User: The target, a viral A-type inclusion protein from Mucilaginibacter or one domain of it, reads: MKHLPILALIALLFFSCKDNTRDEKALLSDILKVHDKVMMKDEALMKNKSRVDSLLKLPAKDTTEKAALKSIGMKLTAADDTMGSWMNKFQTDMSGKSHDEVIKYYTDQKKQVMAVDSLVNTAISDADKYFSTHK

The starting minibinder reads: EEEKEEIKKEIIKALDRALKRLNRFFDFRLELYKILYEIDDDDGDDDDLEEIYKEIKKFEKEKKKQKERIKRKFKKALKKL

Backbone model:
């Protein structure tokens, strides 16, 4: 029996695993960086939501202004809910997954949290713009 | 009088939600750092491990700081009633 080809194959697998771990680390680190950006914006998101909710409780506004406030509030809520849902659904256990599966998962999750960050930025910007013109 | 009490209830409810969200953000952040640590632990040197430990301590300190800041803001809002 020729065992040398089997040992060489096993060695190649170990070398491949070390390279794979480096790429996985880089993607996970990127995900964490974007998460931290979103986290630092949470206070602004909540402040704007609270202000919108307070204004919607006031009597007798023109229907166009009320619709604008409702739209801004929905964007703020959607951004907040999307971030919470993403954190709840993020899989921390990668056991049993191949390198390609982990890379695909982290690549997709990085895209998703970047989209959350964009959603949060847009919601805050829309609210800030409204309040700067409607004191 | 009843309107002031209803506003107080809403402020306290908002404080609870804000603290829960803050915990959720920091717990998720810590979870990811632990996963990242496990990936590095097999390939990193002792300086990398110490840096990760320092970052975990920094997370806990910032979490406490942010909780106190949120509590102060809500206490201010309650006093204005």
């Amino acid at each position: 029996m020729k065992h040398l080809p089997i040992l060489a194959l096993i060695a190649l697998l170990f070398f491949s695993c070390k390279d794979n771990t480096r790429d996985e680390k880089a993607l996970l680190s990127d995900i964490l960086k974007v998460h931290d950006k979103v986290m630092m914006k949470d206070e602004a998101l909540m402040k704007n939501k609270s202000r919108v909710d307070s204004l919607l409780k006031l009597p007798a506004k023109d229907t166009t202004e009320k619709a604008a406030l409702k739209s801004i509030g929905m964007k703020l809520t959607a951004a907040d809910d999307t971030m919470g849902s993403w954190m709840n659904k993020f899989q921390t256990d990668m056991s049993g997954k191949s390198h390609d599966e982990v890379i695909k998962y982290y690549t997709d999750q990085k895209k998703q949290v970047m989209a959350v960050d964009s959603l949060v930025n847009t919601a805050i910007s829309d609210a800030d713009k409204y309040f700067s013109t409607h004191k | 009088e009843e309107e002031k009490e209803e506003i107080k209830k809403e402020i306290i409810k908002a404080l609870d939600r804000a603290l829960k969200r803050l915990n959720r953000f920091f717990d998720f952040r810590l979870e990811l750092y632990k996963i990242l640590y496990e990936i590095d632990d097999d390939d990193g040197d002792d300086d990398d491990l110490e840096e990760i430990y320092k970052e975990i301590k920094k997370f806990e300190k910032e979490k406490k700081k942010q909780k106190e800041r949120i509590k102060r803001k809500f206490k201010k809002a309650l006093k204005k009633l």

Where do they meet?

Reply: The binder's first helix lies along a mostly helical target surface that includes Leu28, Leu32, Met39, Met87 and the loop residue Phe90, bordered by Lys25, Asp36, Asp42 and Asp80. Its second helix reaches target Glu43. All structures and outcomes here are computed, and none is confirmed by experiment. Each variant is compared with the reference, the best design so far.

User: What do Arg29Glu, Leu36Gln, Asp40Asn and Glu62Arg do to the binder?

Reply: Arg29 pairs with target Asp36, Leu36 and Asp40 meet target Lys25, and Glu62 has no steady partner. The variant is expected to hurt. Arg62 reaches target Asp36, but Glu29 puts a like charge beside that acid, and Asn40 gives up a salt bridge. Repulsion may contribute.

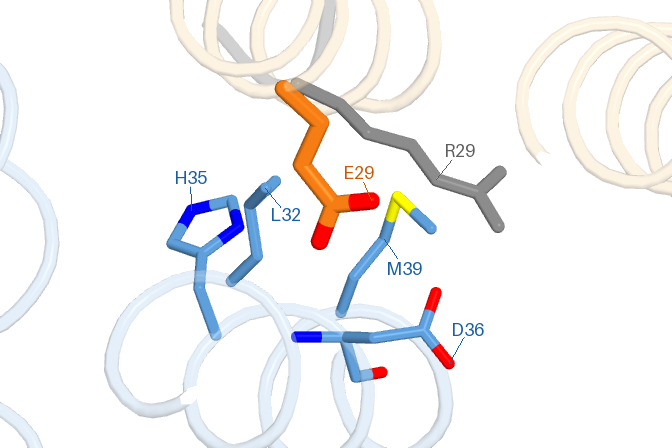
Arg29Glu near target His35, Asp36 and Met39, with the old side chain gray, the new orange and target residues blue. Only one of the repeated predictions is pictured each time, with dashes for its possible hydrogen bonds; some don't hold up in repeat predictions, and the text doesn't count them.

User: What about Phe28His, Glu31Ala, Leu32Gln and Lys73Tyr?

Reply: Phe28 and Leu32 share target Phe90, Glu31 touches target Thr92, and Lys73 pairs with target Glu43. Predicted binding weakens sharply, and no reliable complex emerges. Polar side chains at 28 and 32 probably suit this oily surface poorly.

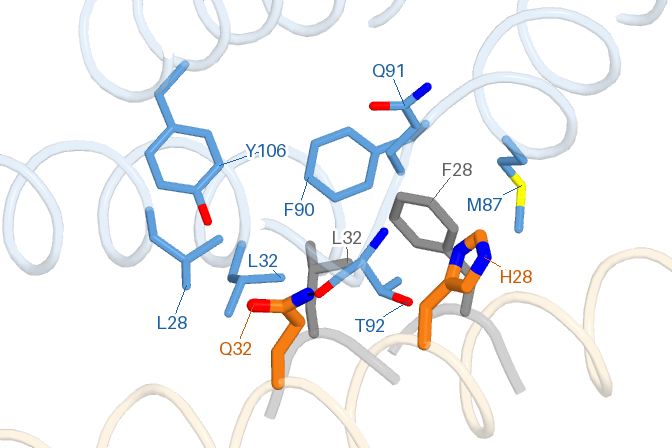
Leu32Gln and Phe28His with target Leu28, Leu32, Met87 and Phe90.

User: And Asp40Ser alone?

Reply: Asp40 forms a salt bridge with target Lys25. The replacement is predicted to strengthen binding greatly, and this variant becomes the reference. Ser40 hydrogen-bonds to that lysine, while binder Asp43 gains target Thr21 and Arg21 gains target Met46. A smaller, neutral residue may let this acidic stretch of the binder settle better.

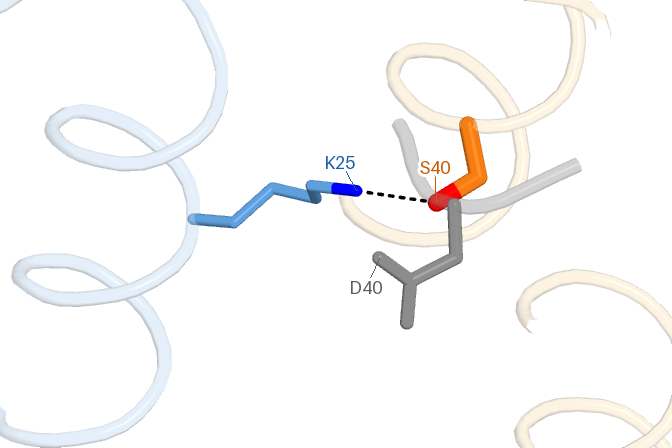
Asp40Ser beside target Lys25.

User: How do Phe25Asn, Phe28Glu, Ile39Glu and Asp48Glu fare?

Reply: The phenylalanines cover target His35 and Met87, while Ile39 and Asp48 meet target Lys25. This set is expected to hurt badly. Its placement is uncertain, but losing both rings plausibly strips the interface of its nonpolar center.

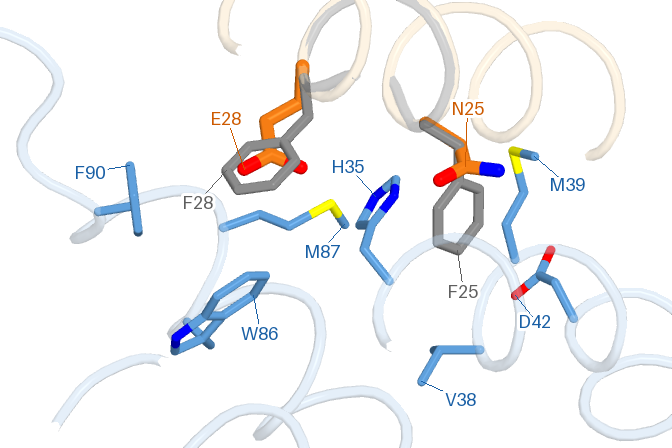
Phe25Asn and Phe28Glu, laid onto the reference pose, with target His35, Met39, Trp86 and Met87.

User: Suppose we take Phe28Gly, Tyr33Leu, Asp48Asn and Lys73Gln.

Reply: Phe28 rests against target Trp86, Met87 and Phe90, Tyr33 touches target Leu32, and Asp48 and Lys73 form salt bridges. The prediction is much weaker binding, with no trustworthy pose. Glycine could leave a cavity and loosen the helix, and neither amide can form a salt bridge.

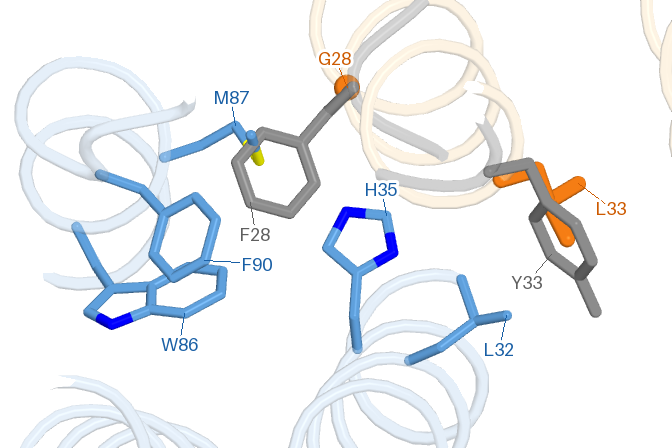
Phe28Gly and Tyr33Leu with target Leu32, Trp86 and Phe90.

User: What happens with Arg24Ile, Phe25Thr, Arg29Val and Ile39Asp?

Reply: Arg24 and Phe25 lie against target Met87, Arg29 pairs with target Asp36, and Ile39 touches target Thr21 and Lys25. Together the replacements are expected to hurt severely. No convincing arrangement appears, perhaps because short, branched side chains reach less far and favor helices less.

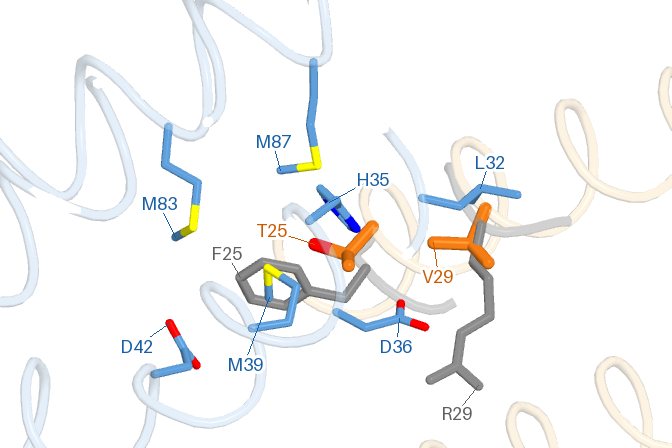
Phe25Thr and Arg29Val with target Asp36, Met39 and Met87.

User: And Phe25Lys, Arg29Gln, Glu31Tyr and Ile39Tyr?

Reply: Phe25 nestles among target His35, Met39, Asp42, Met83 and Met87. Arg29 pairs with target Asp36, Glu31 grazes target Thr92, and Ile39 meets target Thr21 and Lys25. These are predicted to weaken binding. Lys25 pairs with target Asp42 and Asp80 but leaves His35 and Met39, and Gln29 loses its salt bridge. New contacts from the tyrosines apparently fail to compensate.

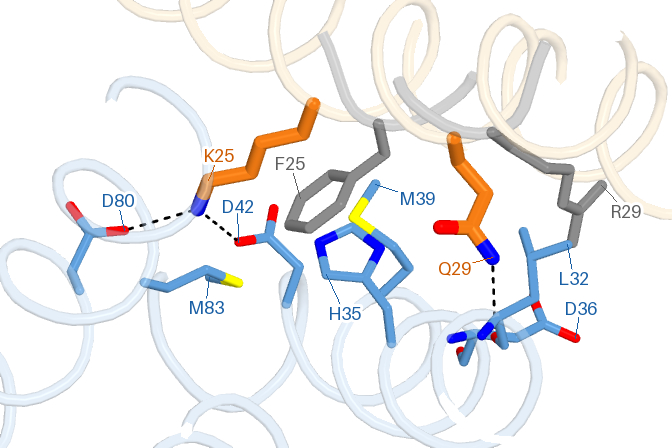
Phe25Lys and Arg29Gln with target His35, Asp36, Asp42 and Asp80.

User: What follows from Phe26Tyr, Arg29Lys, Ile35Met and Ile39Met?

Reply: Phe26 touches target Met39, and Arg29 pairs with target Asp36. Ile35 meets target Leu28 and Thr92, and Ile39 meets target Thr21 and Lys25. The combination is expected to help, and it becomes the reference. Tyr26 and Lys29 keep the old partners, Met35 adds target Phe90 and Tyr106, and binder Met39 adds target Glu24. Longer, flexible side chains may fit better, though no single replacement can be credited.

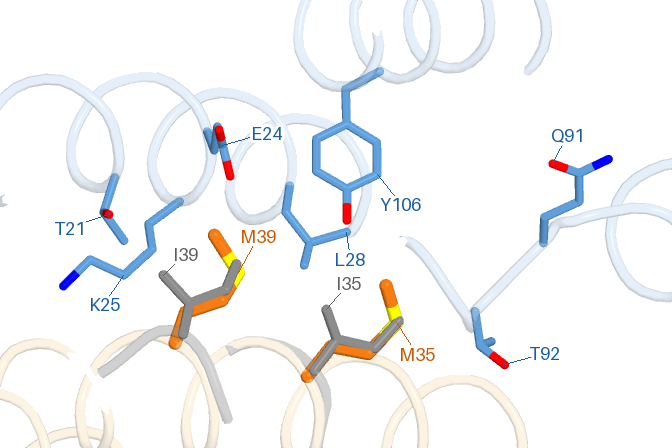
Ile35Met and Ile39Met with target Glu24, Leu28, Thr92 and Tyr106.

User: Does Glu51Lys matter?

Reply: Binder Glu51 has no lasting target contact. Predicted binding is essentially unchanged. The lysine finds no partner either, which probably explains the indifference.

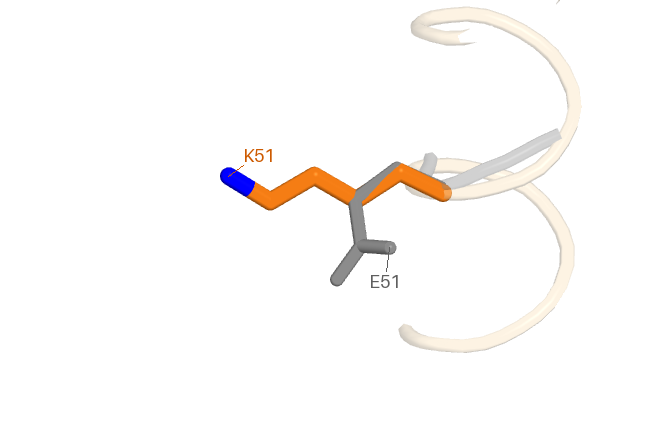
Glu51Lys, with no target residue close enough to draw.

User: What about Asp42Asn on the binder?

Reply: This aspartate has no regular partner on the target. Little change is expected. Asparagine stays out of contact too, so the charge seems dispensable.

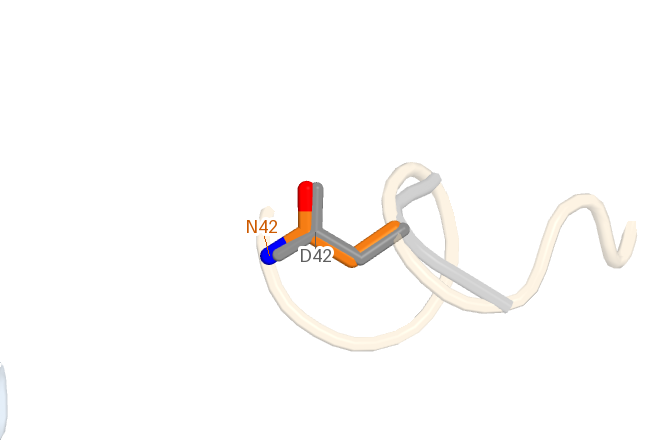
Asp42Asn, with no target residue nearby.

User: How about Arg21Asp, Lys29Glu, Leu36Ser and Lys73Arg?

Reply: Arg21 pairs with target Asp42 and Asp80, Lys29 with target Asp36, and Lys73 with target Glu43. Leu36 lies on target Lys25 and Leu28. The variant is predicted to weaken binding greatly. The pose shifts, Arg73 keeps its bridge, and Ser36 scarcely reaches the target. Both new acids face target aspartates, making repulsion a likely cause.

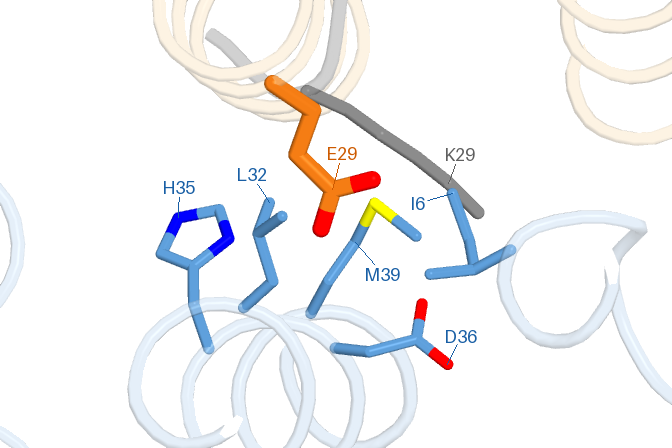
Lys29Glu with target His35, Asp36 and Met39.

User: And Arg21Tyr, Leu36Arg, Ser40Asn and Asp48Glu?

Reply: Arg21 bridges target Asp42 and Asp80, while Leu36, Ser40 and Asp48 all meet target Lys25. They are expected to hurt considerably. Tyr21 hydrogen-bonds to target Asp80 but carries no charge, and of the other replacements only Asn40 holds target Lys25. The lost salt bridges may be responsible.

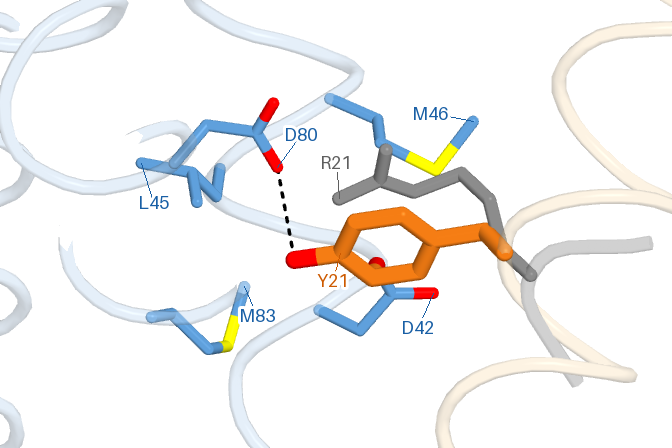
Arg21Tyr with target Asp42, Met46 and Asp80.

User: What if Arg21Tyr comes with Arg24Tyr, Tyr26Leu and Tyr33His?

Reply: Besides Arg21's bridges, Arg24 hydrogen-bonds to the backbone of target Gly84, Tyr26 touches target Met39, and Tyr33 touches target Leu32. Much weaker binding is predicted. Tyr21 merely leans on target Asp80, Tyr24 loses the hydrogen bond, and Leu26 only brushes its partner, while His33 keeps its contact. Uncharged position 21 is again a suspect.

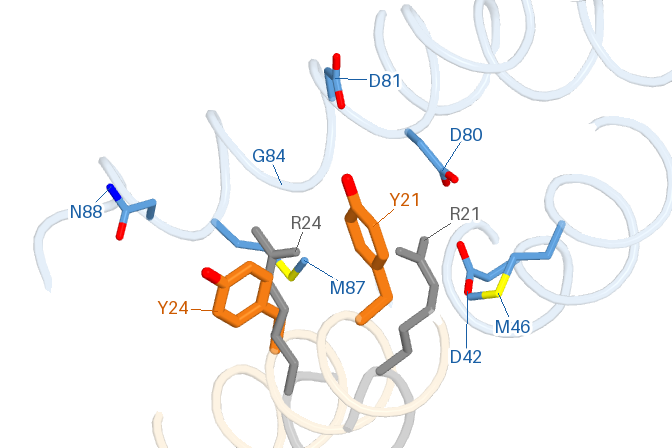
Arg21Tyr and Arg24Tyr with target Asp42, Asp80, Gly84 and Met87.

User: What do Arg24Lys, Leu32Glu, Leu36Lys and Ser40Ala give?

Reply: Arg24 meets target Gly84 and Met87, both leucines rest on target Leu28, and Ser40 bonds to target Lys25. This is expected to hurt substantially. The binder has no dependable placement, possibly because charges now face a nonpolar patch.

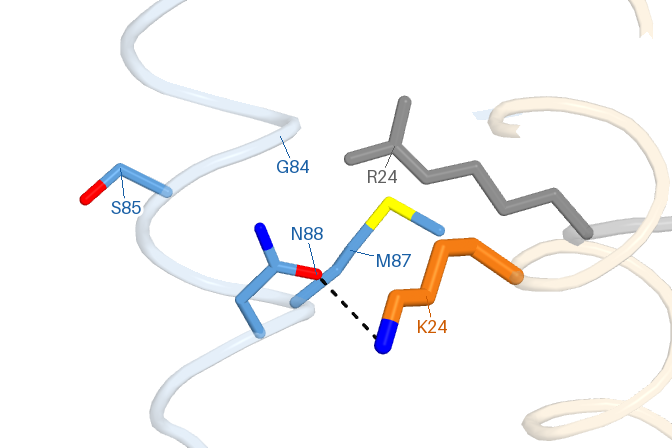
Arg24Lys with target Gly84, Met87 and Asn88.

User: Consider Arg24Asp, Phe28Met, Leu32Pro and Met35Ala.

Reply: Arg24 lies on target Met87, and the others surround target Phe90. Binding is predicted to weaken drastically, leaving the complex ill-defined. Proline probably disrupts the helix, and alanine offers little surface for packing.

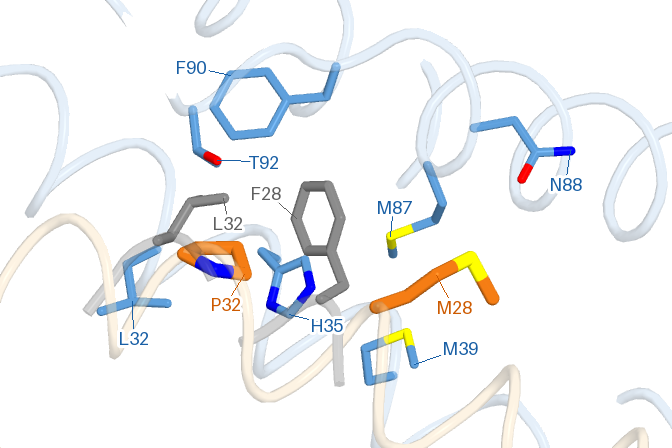
Phe28Met and Leu32Pro with target His35, Met87 and Phe90.

User: How do Arg21Lys, Phe25Tyr, Lys29Arg and Leu32Trp compare?

Reply: Arg21 and Lys29 pair with target aspartates, Phe25 sits among target Met39, Met83 and Met87, and Leu32 meets target Leu28, Leu32 and Phe90. The variant is expected to hurt a great deal. The salt bridges survive and Trp32 adds target Ile31 and Trp86, but Tyr25 keeps only target Met39. The hydroxyl or the tryptophan's bulk may spoil a close fit.

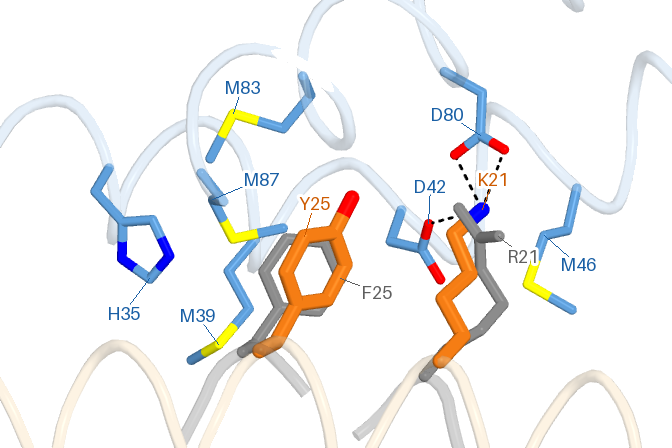
Phe25Tyr and Arg21Lys with target Met39, Asp42, Asp80 and Met83.

User: And Arg24Ser, Tyr26Phe, Asp48Phe and Lys73Glu?

Reply: Arg24 meets target Gly84 and Met87, Tyr26 touches target Met39, and Asp48 and Lys73 pair with target Lys25 and Glu43, respectively. Predicted binding stays about level, and the reference stands. Phe26 keeps its contact, Ser24 and Phe48 hardly engage, and Glu73 sits near target Glu43 but pairs with target Lys47. The pose shifts, and new contacts from binder Glu3, Glu6 and Ile7 may offset the losses.

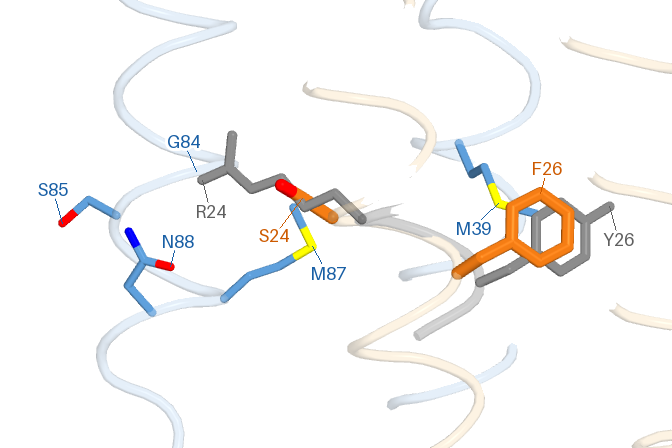
Arg24Ser and Tyr26Phe with target Met39, Gly84 and Met87.

User: What about Asp47Lys?

Reply: Binder Asp47 makes no consistent target contact. The replacement is expected neither to help nor to hurt. Lysine also stays unengaged, so this position seems to lie outside the interface.

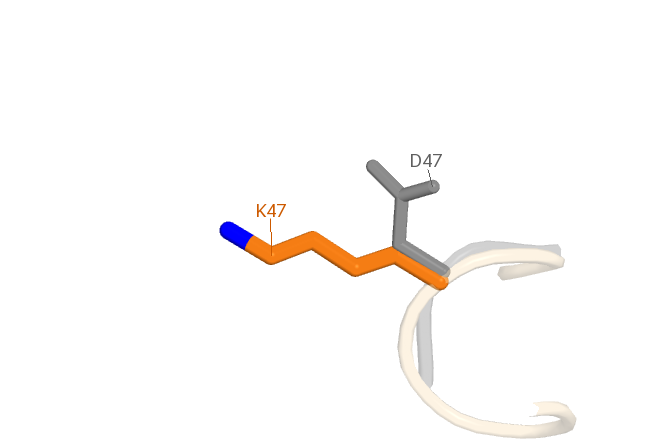
Asp47Lys, with no target residue within drawing range.

User: Which design is best overall, and what does this target want?

Reply: The best carries Phe26Tyr, Arg29Lys, Ile35Met, Ile39Met and Asp40Ser, and is predicted to bind far more strongly than the start: EEEKEEIKKEIIKALDRALKRLNRFYDFKLELYKMLYEMSDDDGDDDDLEEIYKEIKKFEKEKKKQKERIKRKFKKALKKL

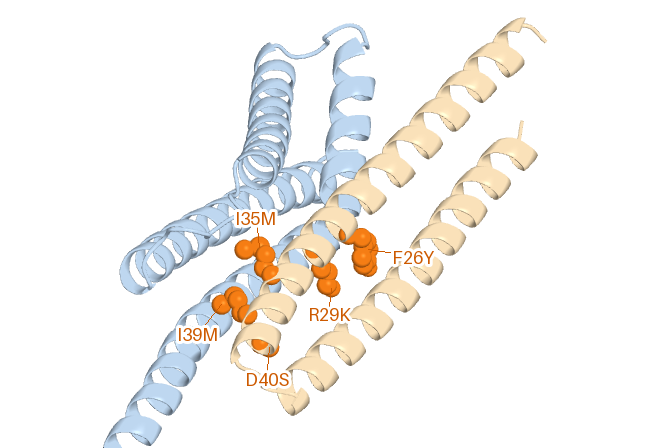
The final complex, with the target pale blue, the binder pale orange and side chains that differ from the start as orange spheres.

The predictions favor a nonpolar face on the binder's first helix: phenylalanines at 25 and 28 against target His35 and Met87, and leucines at 32 and 36 against target Leu28. They favor methionines at 35 and 39 extending that face, positive side chains at 21 and 29 facing the target aspartates, and a small, neutral serine at 40 beside target Lys25. Binder positions 42, 47 and 51 tolerate the charge changes tried, and 24, 26, 48 and 73 appear adaptable.

The predictions disfavor acids at 21 or 29, and polar, oversized or helix-breaking residues in the nonpolar center. Apart from Ser40, these interface preferences are inferred from grouped replacements, so each position's share remains uncertain.